# Fitting an antibody to the brevican Link domain

How does an antibody grip a surface made largely of loops, where acidic, basic and small polar residues sit side by side? Water already suits such groups, so a binder has to repay each one it buries. That was the problem posed by this site on the Link domain of human brevican core protein.

Target sequence: VVFLYREGSARYAFSFSGAQEACARIGAHIATPEQLYAAYLGGYEQCDAGWLSDQTVRYPIQTPREACYGDMDGFPGVRNYGVVDPDDLYDVYCYA

Starting antibody Fv: VH: EVQLVESGGGLVKPGGSLRLSCAASGFDFTIFTMHWVRQTPEKRLEWVATIFNVTGRTYFPDSVKGRFTISRDNAKNSLYLQMNSLRAEDTAVYYCARDDTYQDDGVFVSEWVWGQGTTVTVSS VL: DIVMTQTPLSLSVTPGQPASISCKSSQRLLEFNGDNDLNWYLQKPGQSPQLLIYYASNRASGVPDRFSGSGSGTDFTLKISRVEAEDVGVYYCMQTLKFPFTFGGGTKVEIK

Backbone model:
Amino acid sequence: VVFLYREGSARYAFSFSGAQEACARIGAHIATPEQLYAAYLGGYEQCDAGWLSDQTVRYPIQTPREACYGDMDGFPGVRNYGVVDPDDLYDVYCYA
Amino acid sequence: EVQLVESGGGLVKPGGSLRLSCAASGFDFTIFTMHWVRQTPEKRLEWVATIFNVTGRTYFPDSVKGRFTISRDNAKNSLYLQMNSLRAEDTAVYYCARDDTYQDDGVFVSEWVWGQGTTVTVSS
Amino acid sequence: DIVMTQTPLSLSVTPGQPASISCKSSQRLLEFNGDNDLNWYLQKPGQSPQLLIYYASNRASGVPDRFSGSGSGTDFTLKISRVEAEDVGVYYCMQTLKFPFTFGGGTKVEIK
Repeated sequence: VVFLYREGSARYAFSFSGAQEACARIGAHIATPEQLYAAYLGGYEQCDAGWLSDQTVRYPIQTPREACYGDMDGFPGVRNYGVVDPDDLYDVYCYA
Repeated sequence: EVQLVESGGGLVKPGGSLRLSCAASGFDFTIFTMHWVRQTPEKRLEWVATIFNVTGRTYFPDSVKGRFTISRDNAKNSLYLQMNSLRAEDTAVYYCARDDTYQDDGVFVSEWVWGQGTTVTVSS
Repeated sequence: DIVMTQTPLSLSVTPGQPASISCKSSQRLLEFNGDNDLNWYLQKPGQSPQLLIYYASNRASGVPDRFSGSGSGTDFTLKISRVEAEDVGVYYCMQTLKFPFTFGGGTKVEIK
């Protein structure tokens, strides 16, 4: 199961290494892009930018809407910000 | 039973220092982000500090940045606020708070739990 | 910093009558996931603040259903459908979207 994780009330708290540690500390692993895409195909929707194991930042959208920027010309899909600076801060997708 | 008990408050002169403690029990302290929030004599609530559980990163408002530090000792289930260079405007009741933010069936829930408070008075 | 403005400053209510408290933020409180990061607290006399509503509209555990929250973006409302004597105290809104976390100035609710 893939799920978004964030630390407390604050959003975007993890560097890449912090994201890996966060997933491990709660008994999970940082999710792979393949695991997130499989969850997306199964209907997973989360408008939240999170780290994946390949140091990319992505989020899955089933219902495109203005609040979820990074749209794919109004189509559903997994938004992909590409490989980003490992010291930038985002949430994380974990796999358990 | 979840409990947070603050201590270490008292009377201190301007320019002085004080260390507040928050003893946690009844839950796994190590997995929660923790905060300090103060309430002034005018009854205004002001967030004062945050420490994240995983990364250990800390955040402060400009009013206390550079004077206060926040730390935790997971082995003792304790949160601390070190307050240096105290000013009259730091007079307040100081609360510690556990940040219980989690997903329940894909939906975020966010319920903070607050302690009883400890009083700090900064006066000549 | 996000400024939180509460109105009214005080409110005197006949028991059994409704009450409504407004909280306005200087910036939108909507995060990417669609949640409005706005919380409501009640501080009863002599007690620490207790959570009533999280994410603008969700009642916290154990909070009676006479309390409800609504609003989105910058304009939020806490309603008490029928005020009871135990509802006396100071109500605060708080935003947790961005550091520094900020509170409204409080609304004192009294029984007349």

Every structure and outcome here was predicted by computation, and none came from an assay. Each mutant was built on the best design so far, called the template, and compared with it. Antibody residues are labelled heavy or light, and the rest belong to brevican. Numbering runs sequentially along each chain.

## 1. Light E31->D/T96->Y

These swaps shortened an acid in CDR-L1 and put a ring into CDR-L3. The starting antibody had no reliable pose, so the old contacts were unknown. The predicted interaction stayed as weak as the template's. The mutant also failed to settle on the target, leaving nothing to interpret, and was dropped.

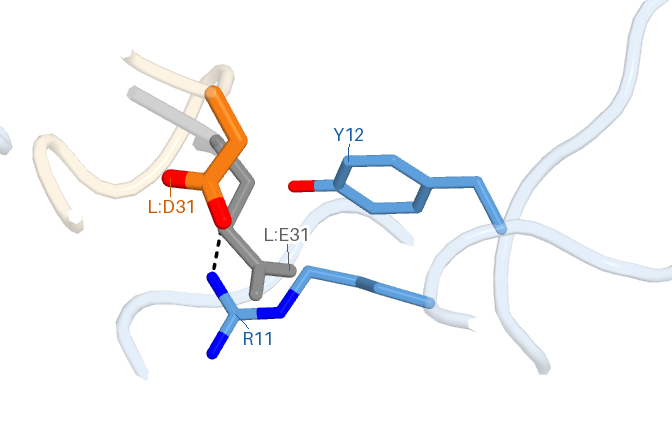
Light E31->D near R11 and Y12, with the old binder laid onto the new pose (old side chain gray, new orange, target residues blue). Only one of the repeated predictions is pictured each time, with dashes for its possible hydrogen bonds; the description keeps to bonds found in a majority of the models.

## 2. Light N33->D

This swap turned a CDR-L1 amide, its contacts also unknown, into an acid of similar shape. With it, the antibody was predicted to bind slightly more avidly, and it became the template. Light D33 rested against C47, though that contact did not explain why a charge would help.

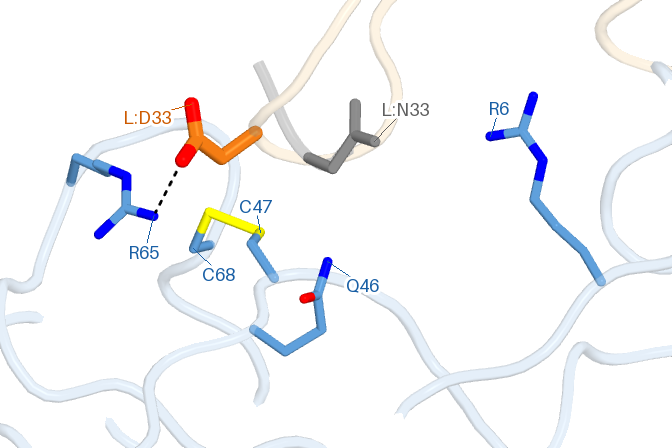
Light N33->D among target residues R6, Q46, C47, R65 and C68.

## 3. Heavy D99->T/light D37->Q

Two acids were removed. Heavy D99 in CDR-H3 had lain against G8 and S9 and hydrogen-bonded to the S9 backbone and side chain, while light D37 in CDR-L1 had formed a salt bridge with R11. The swaps reduced predicted affinity and were discarded. No dependable pose remained, and either loss could have been responsible.

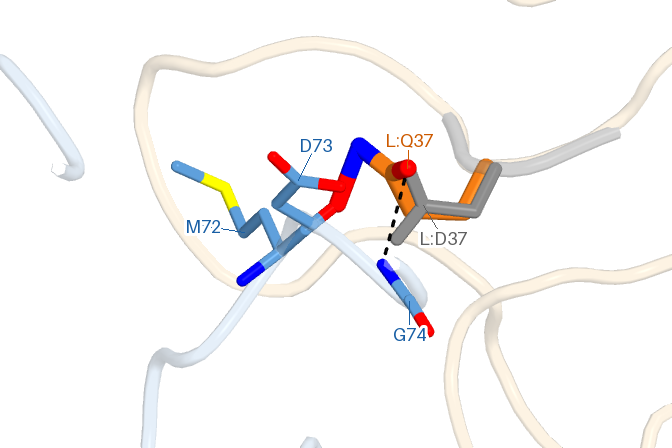
Light D37->Q near M72, D73 and G74, with the old binder laid onto the new pose.

## 4. Heavy T55->E/light D33->N

Heavy T55 in CDR-H2 had touched F14, and light D33 had touched C47. For predicted binding, the pair was highly beneficial, and it gave the next template.

Heavy E55 hydrogen-bonded to the backbone and side chain of S15 and met G18, while light N33 still touched C47. Elsewhere, heavy T33 gained a bond to E7 and heavy N53 one to R25. Because the light swap restored the starting residue, heavy E55 alone separated this mutant from the start. Its longer reach probably placed a carboxylate at the beginning of a target helix, where negative charge tends to be welcome.

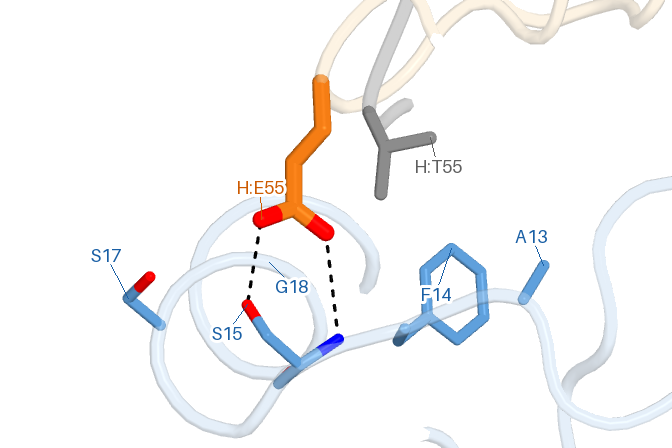
Heavy T55->E near F14, S15 and G18, with the old binder laid onto the new pose.

## 5. Heavy N53->Y/F108->W

Heavy N53 in CDR-H2 had bonded to E7 through its backbone and to R25 through its side chain. Heavy F108 in CDR-H3 had leaned on L4 and R6. The antibody carrying both larger residues roughly matched the template in modelled binding and was not kept. Heavy Y53 added a bond to Y5 and held R25 through its backbone, while heavy W108 met the same partners as before. Opposing effects could have cancelled.

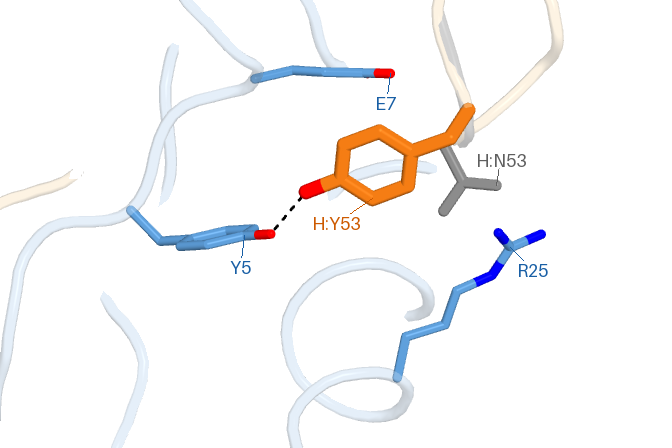
Heavy N53->Y beside Y5, E7 and R25.

## 6. Light F32->P

The ring of light F32 in CDR-L1 had contacted R11, C47 and Y59. With proline there, the computed interaction gained strength over the template, and the swap was carried forward. Light P32 touched A67 instead. Proline may have steadied the loop by restricting its backbone, or the bulky ring may have fitted awkwardly; the contacts did not settle which.

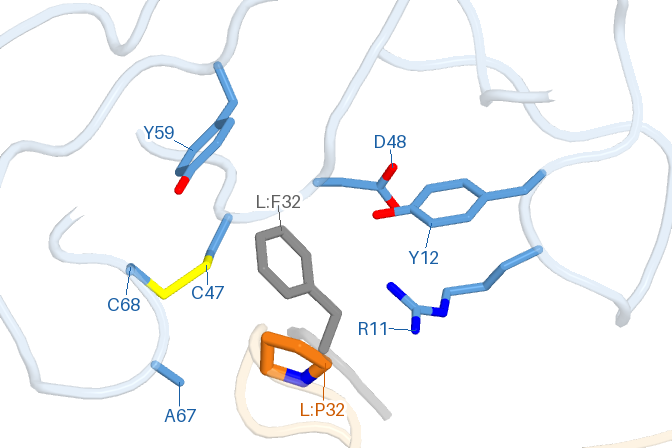
Light F32->P with surrounding target residues, including R11, C47, Y59 and A67.

## 7. Heavy N53->A

This swap removed the amide through which heavy N53 had bonded to R25. With alanine, the antibody was expected to bind more avidly, and it became the template. Heavy A53 bonded to both E7 and R25 through its backbone, and neighbouring heavy V54 gained contact with R25. A methyl group probably let the loop sit snugly without the cost of stripping water from an amide.

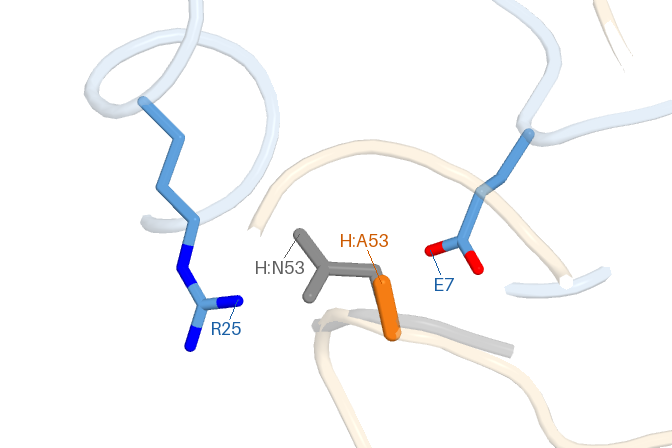
Heavy N53->A next to E7 and R25.

## 8. Heavy S110->H

Heavy S110 in CDR-H3 had hydrogen-bonded to S9. Histidine was about neutral for predicted affinity, so the template stood. Heavy H110 made no lasting target contact, but heavy D100 picked up a bond to S9, which may have offset the loss.

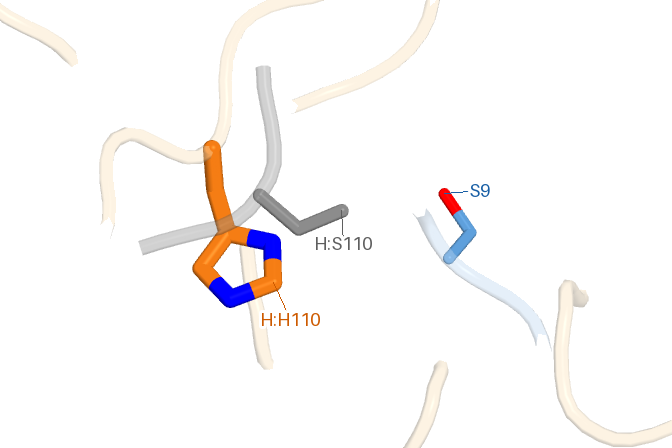
Heavy S110->H beside target residue S9.

## 9. Heavy D99->H

This time heavy D99, which had nestled against G8 and S9 and bonded to the serine's backbone and hydroxyl, was changed alone. For predicted binding, the swap was severely detrimental, and it was rejected. Heavy H99 still touched both residues but made neither bond, and heavy T33 shifted from E7 to G8. This loop apparently needed the compact carboxylate's hydrogen bonds, a reading that also fitted mutant 3.

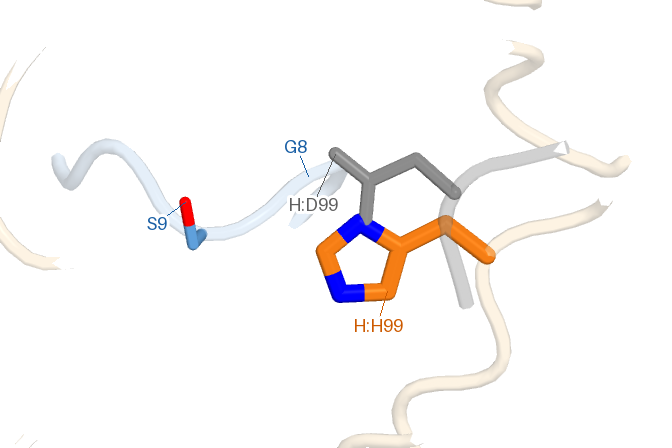
Heavy D99->H against G8 and S9.

## 10. Heavy A53->Y

Tyrosine was now tried alone in place of heavy A53, whose backbone had held E7 and R25. This mutant underperformed the template in modelled binding, and alanine stayed. Heavy Y53 kept those bonds, added one to Y5 and pressed against all three residues. However, heavy T33 and V54 each lost a bond to E7, and heavy V54 lost touch with R25. The ring seemed to win contacts at its neighbours' expense.

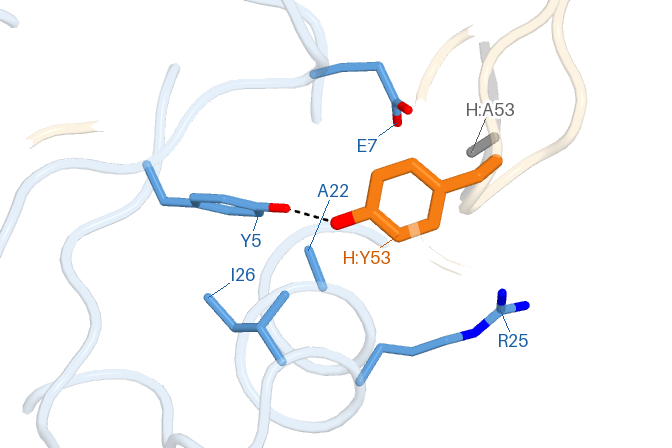
Heavy A53->Y among Y5, E7, A22, R25 and I26.

## 11. Heavy Q103->H/light P32->T

Heavy Q103 in CDR-H3 had bonded to Q46, while light P32 by now only grazed R11, C47, A67 and C68. The predicted interaction kept about the template's strength, and neither swap was adopted. Heavy H103 preserved the Q46 bond, and light T32 remained peripheral. Although the paired swap blurred the reading, this hinted that losing the ring mattered more in mutant 6 than gaining proline.

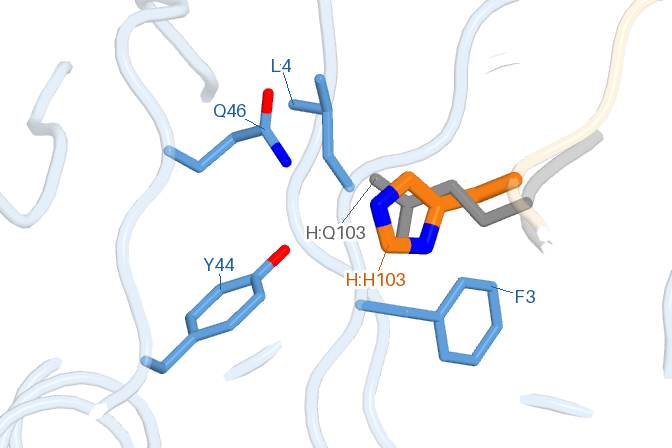
Heavy Q103->H near F3, L4, Y44 and Q46.

## 12. Heavy T101->S

Heavy T101 in CDR-H3 had touched G8 and bonded to the backbones of G8 and S9. With serine, the antibody was predicted to bind much as before, and the template was retained. Heavy S101 kept only the G8 bond, suggesting that the methyl group and the S9 bond contributed little overall.

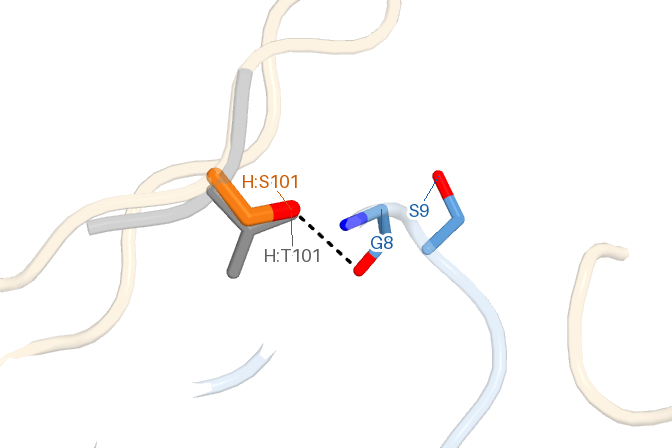
Heavy T101->S alongside G8 and S9.

## 13. Heavy S110->L

Leucine replaced heavy S110, removing the hydroxyl that had bonded to S9. The swap left computed affinity essentially unchanged and was not kept. Heavy L110 merely brushed S9, so that bond looked dispensable, perhaps because S9 had other partners.

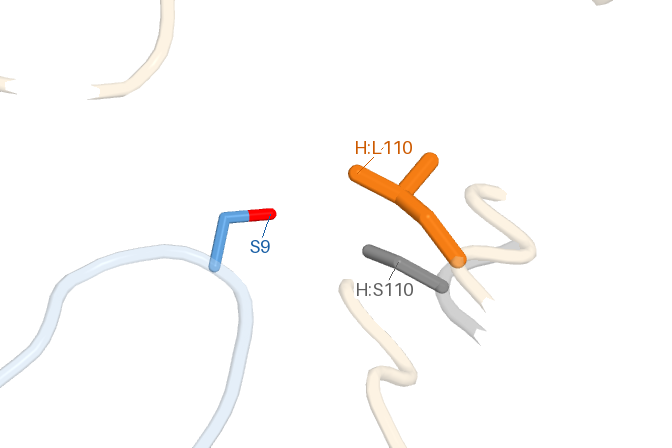
Heavy S110->L near target residue S9.

## 14. Heavy A53->S

This swap added a hydroxyl to heavy A53, which had engaged E7 and R25 by backbone alone. For predicted binding it was probably detrimental, and the template stood. Heavy S53 gained a side-chain bond to R25, but heavy I31 lost contact with R25 and I26, and heavy E55 lost its bond to the S15 backbone. Even a small polar group may have disturbed the surrounding fit.

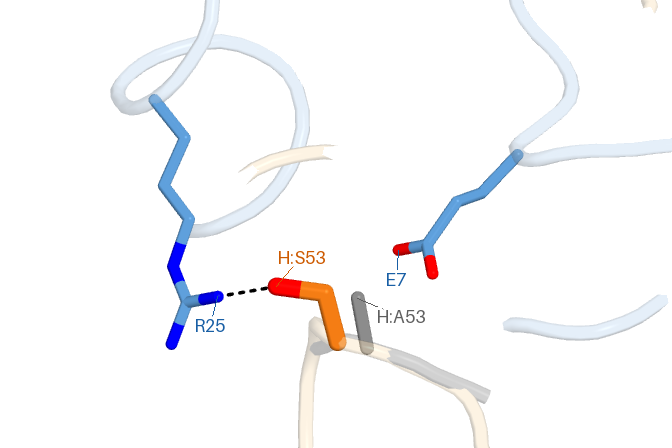
Heavy A53->S beside E7 and R25.

## 15. Heavy S110->Q

Here heavy S110, with its bond to S9, gave way to a longer polar side chain. The mutant roughly matched the template in predicted binding and was set aside. Heavy Q110 also bonded to S9, yet histidine and leucine had done about as well without that bond, pointing to a tolerant position.

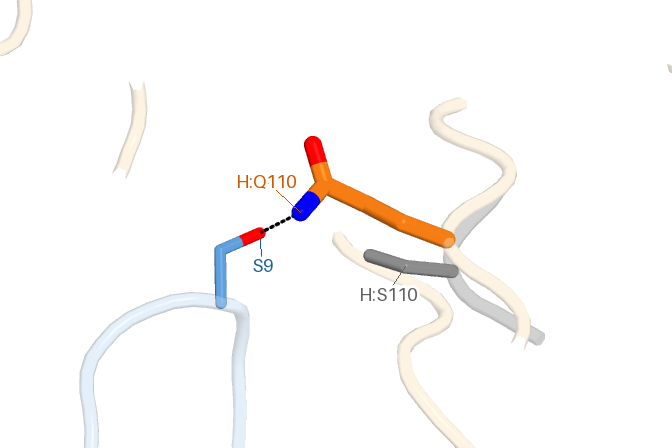
Heavy S110->Q next to target residue S9.

## What this target wants

The best design was mutant 7, predicted to bind far better than the start, with a confidently modelled interface. It carried heavy N53->A/T55->E and light F32->P.

Final antibody Fv: VH: EVQLVESGGGLVKPGGSLRLSCAASGFDFTIFTMHWVRQTPEKRLEWVATIFAVEGRTYFPDSVKGRFTISRDNAKNSLYLQMNSLRAEDTAVYYCARDDTYQDDGVFVSEWVWGQGTTVTVSS VL: DIVMTQTPLSLSVTPGQPASISCKSSQRLLEPNGDNDLNWYLQKPGQSPQLLIYYASNRASGVPDRFSGSGSGTDFTLKISRVEAEDVGVYYCMQTLKFPFTFGGGTKVEIK

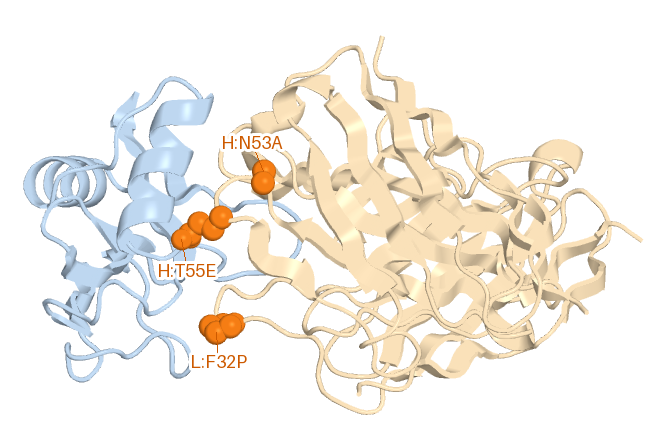
The final complex, with brevican pale blue, the antibody pale orange and the side chains that differ from the start as orange spheres.

The predictions favored two well-placed acids above all: glutamate at heavy 55, bonding to S15, and aspartate at heavy 99, bonding to S9. They also favored a small nonpolar residue at heavy 53, leaving the backbone to hold E7 and R25 while heavy V54 lay along the target helix. At light 32, they preferred compact proline to phenylalanine, with threonine apparently acceptable.

Light E31 formed salt bridges with R6 and R11, and heavy F52 and F108 supplied aromatic packing, though no mutant isolated their contributions. Heavy 110 accepted varied side chains, and heavy 101 accepted serine.

The changes to avoid, by these predictions, were giving up either anchoring acid and putting bulk, or probably even a hydroxyl, at heavy 53. An extra hydrogen bond there did not pay when neighbouring residues lost their hold.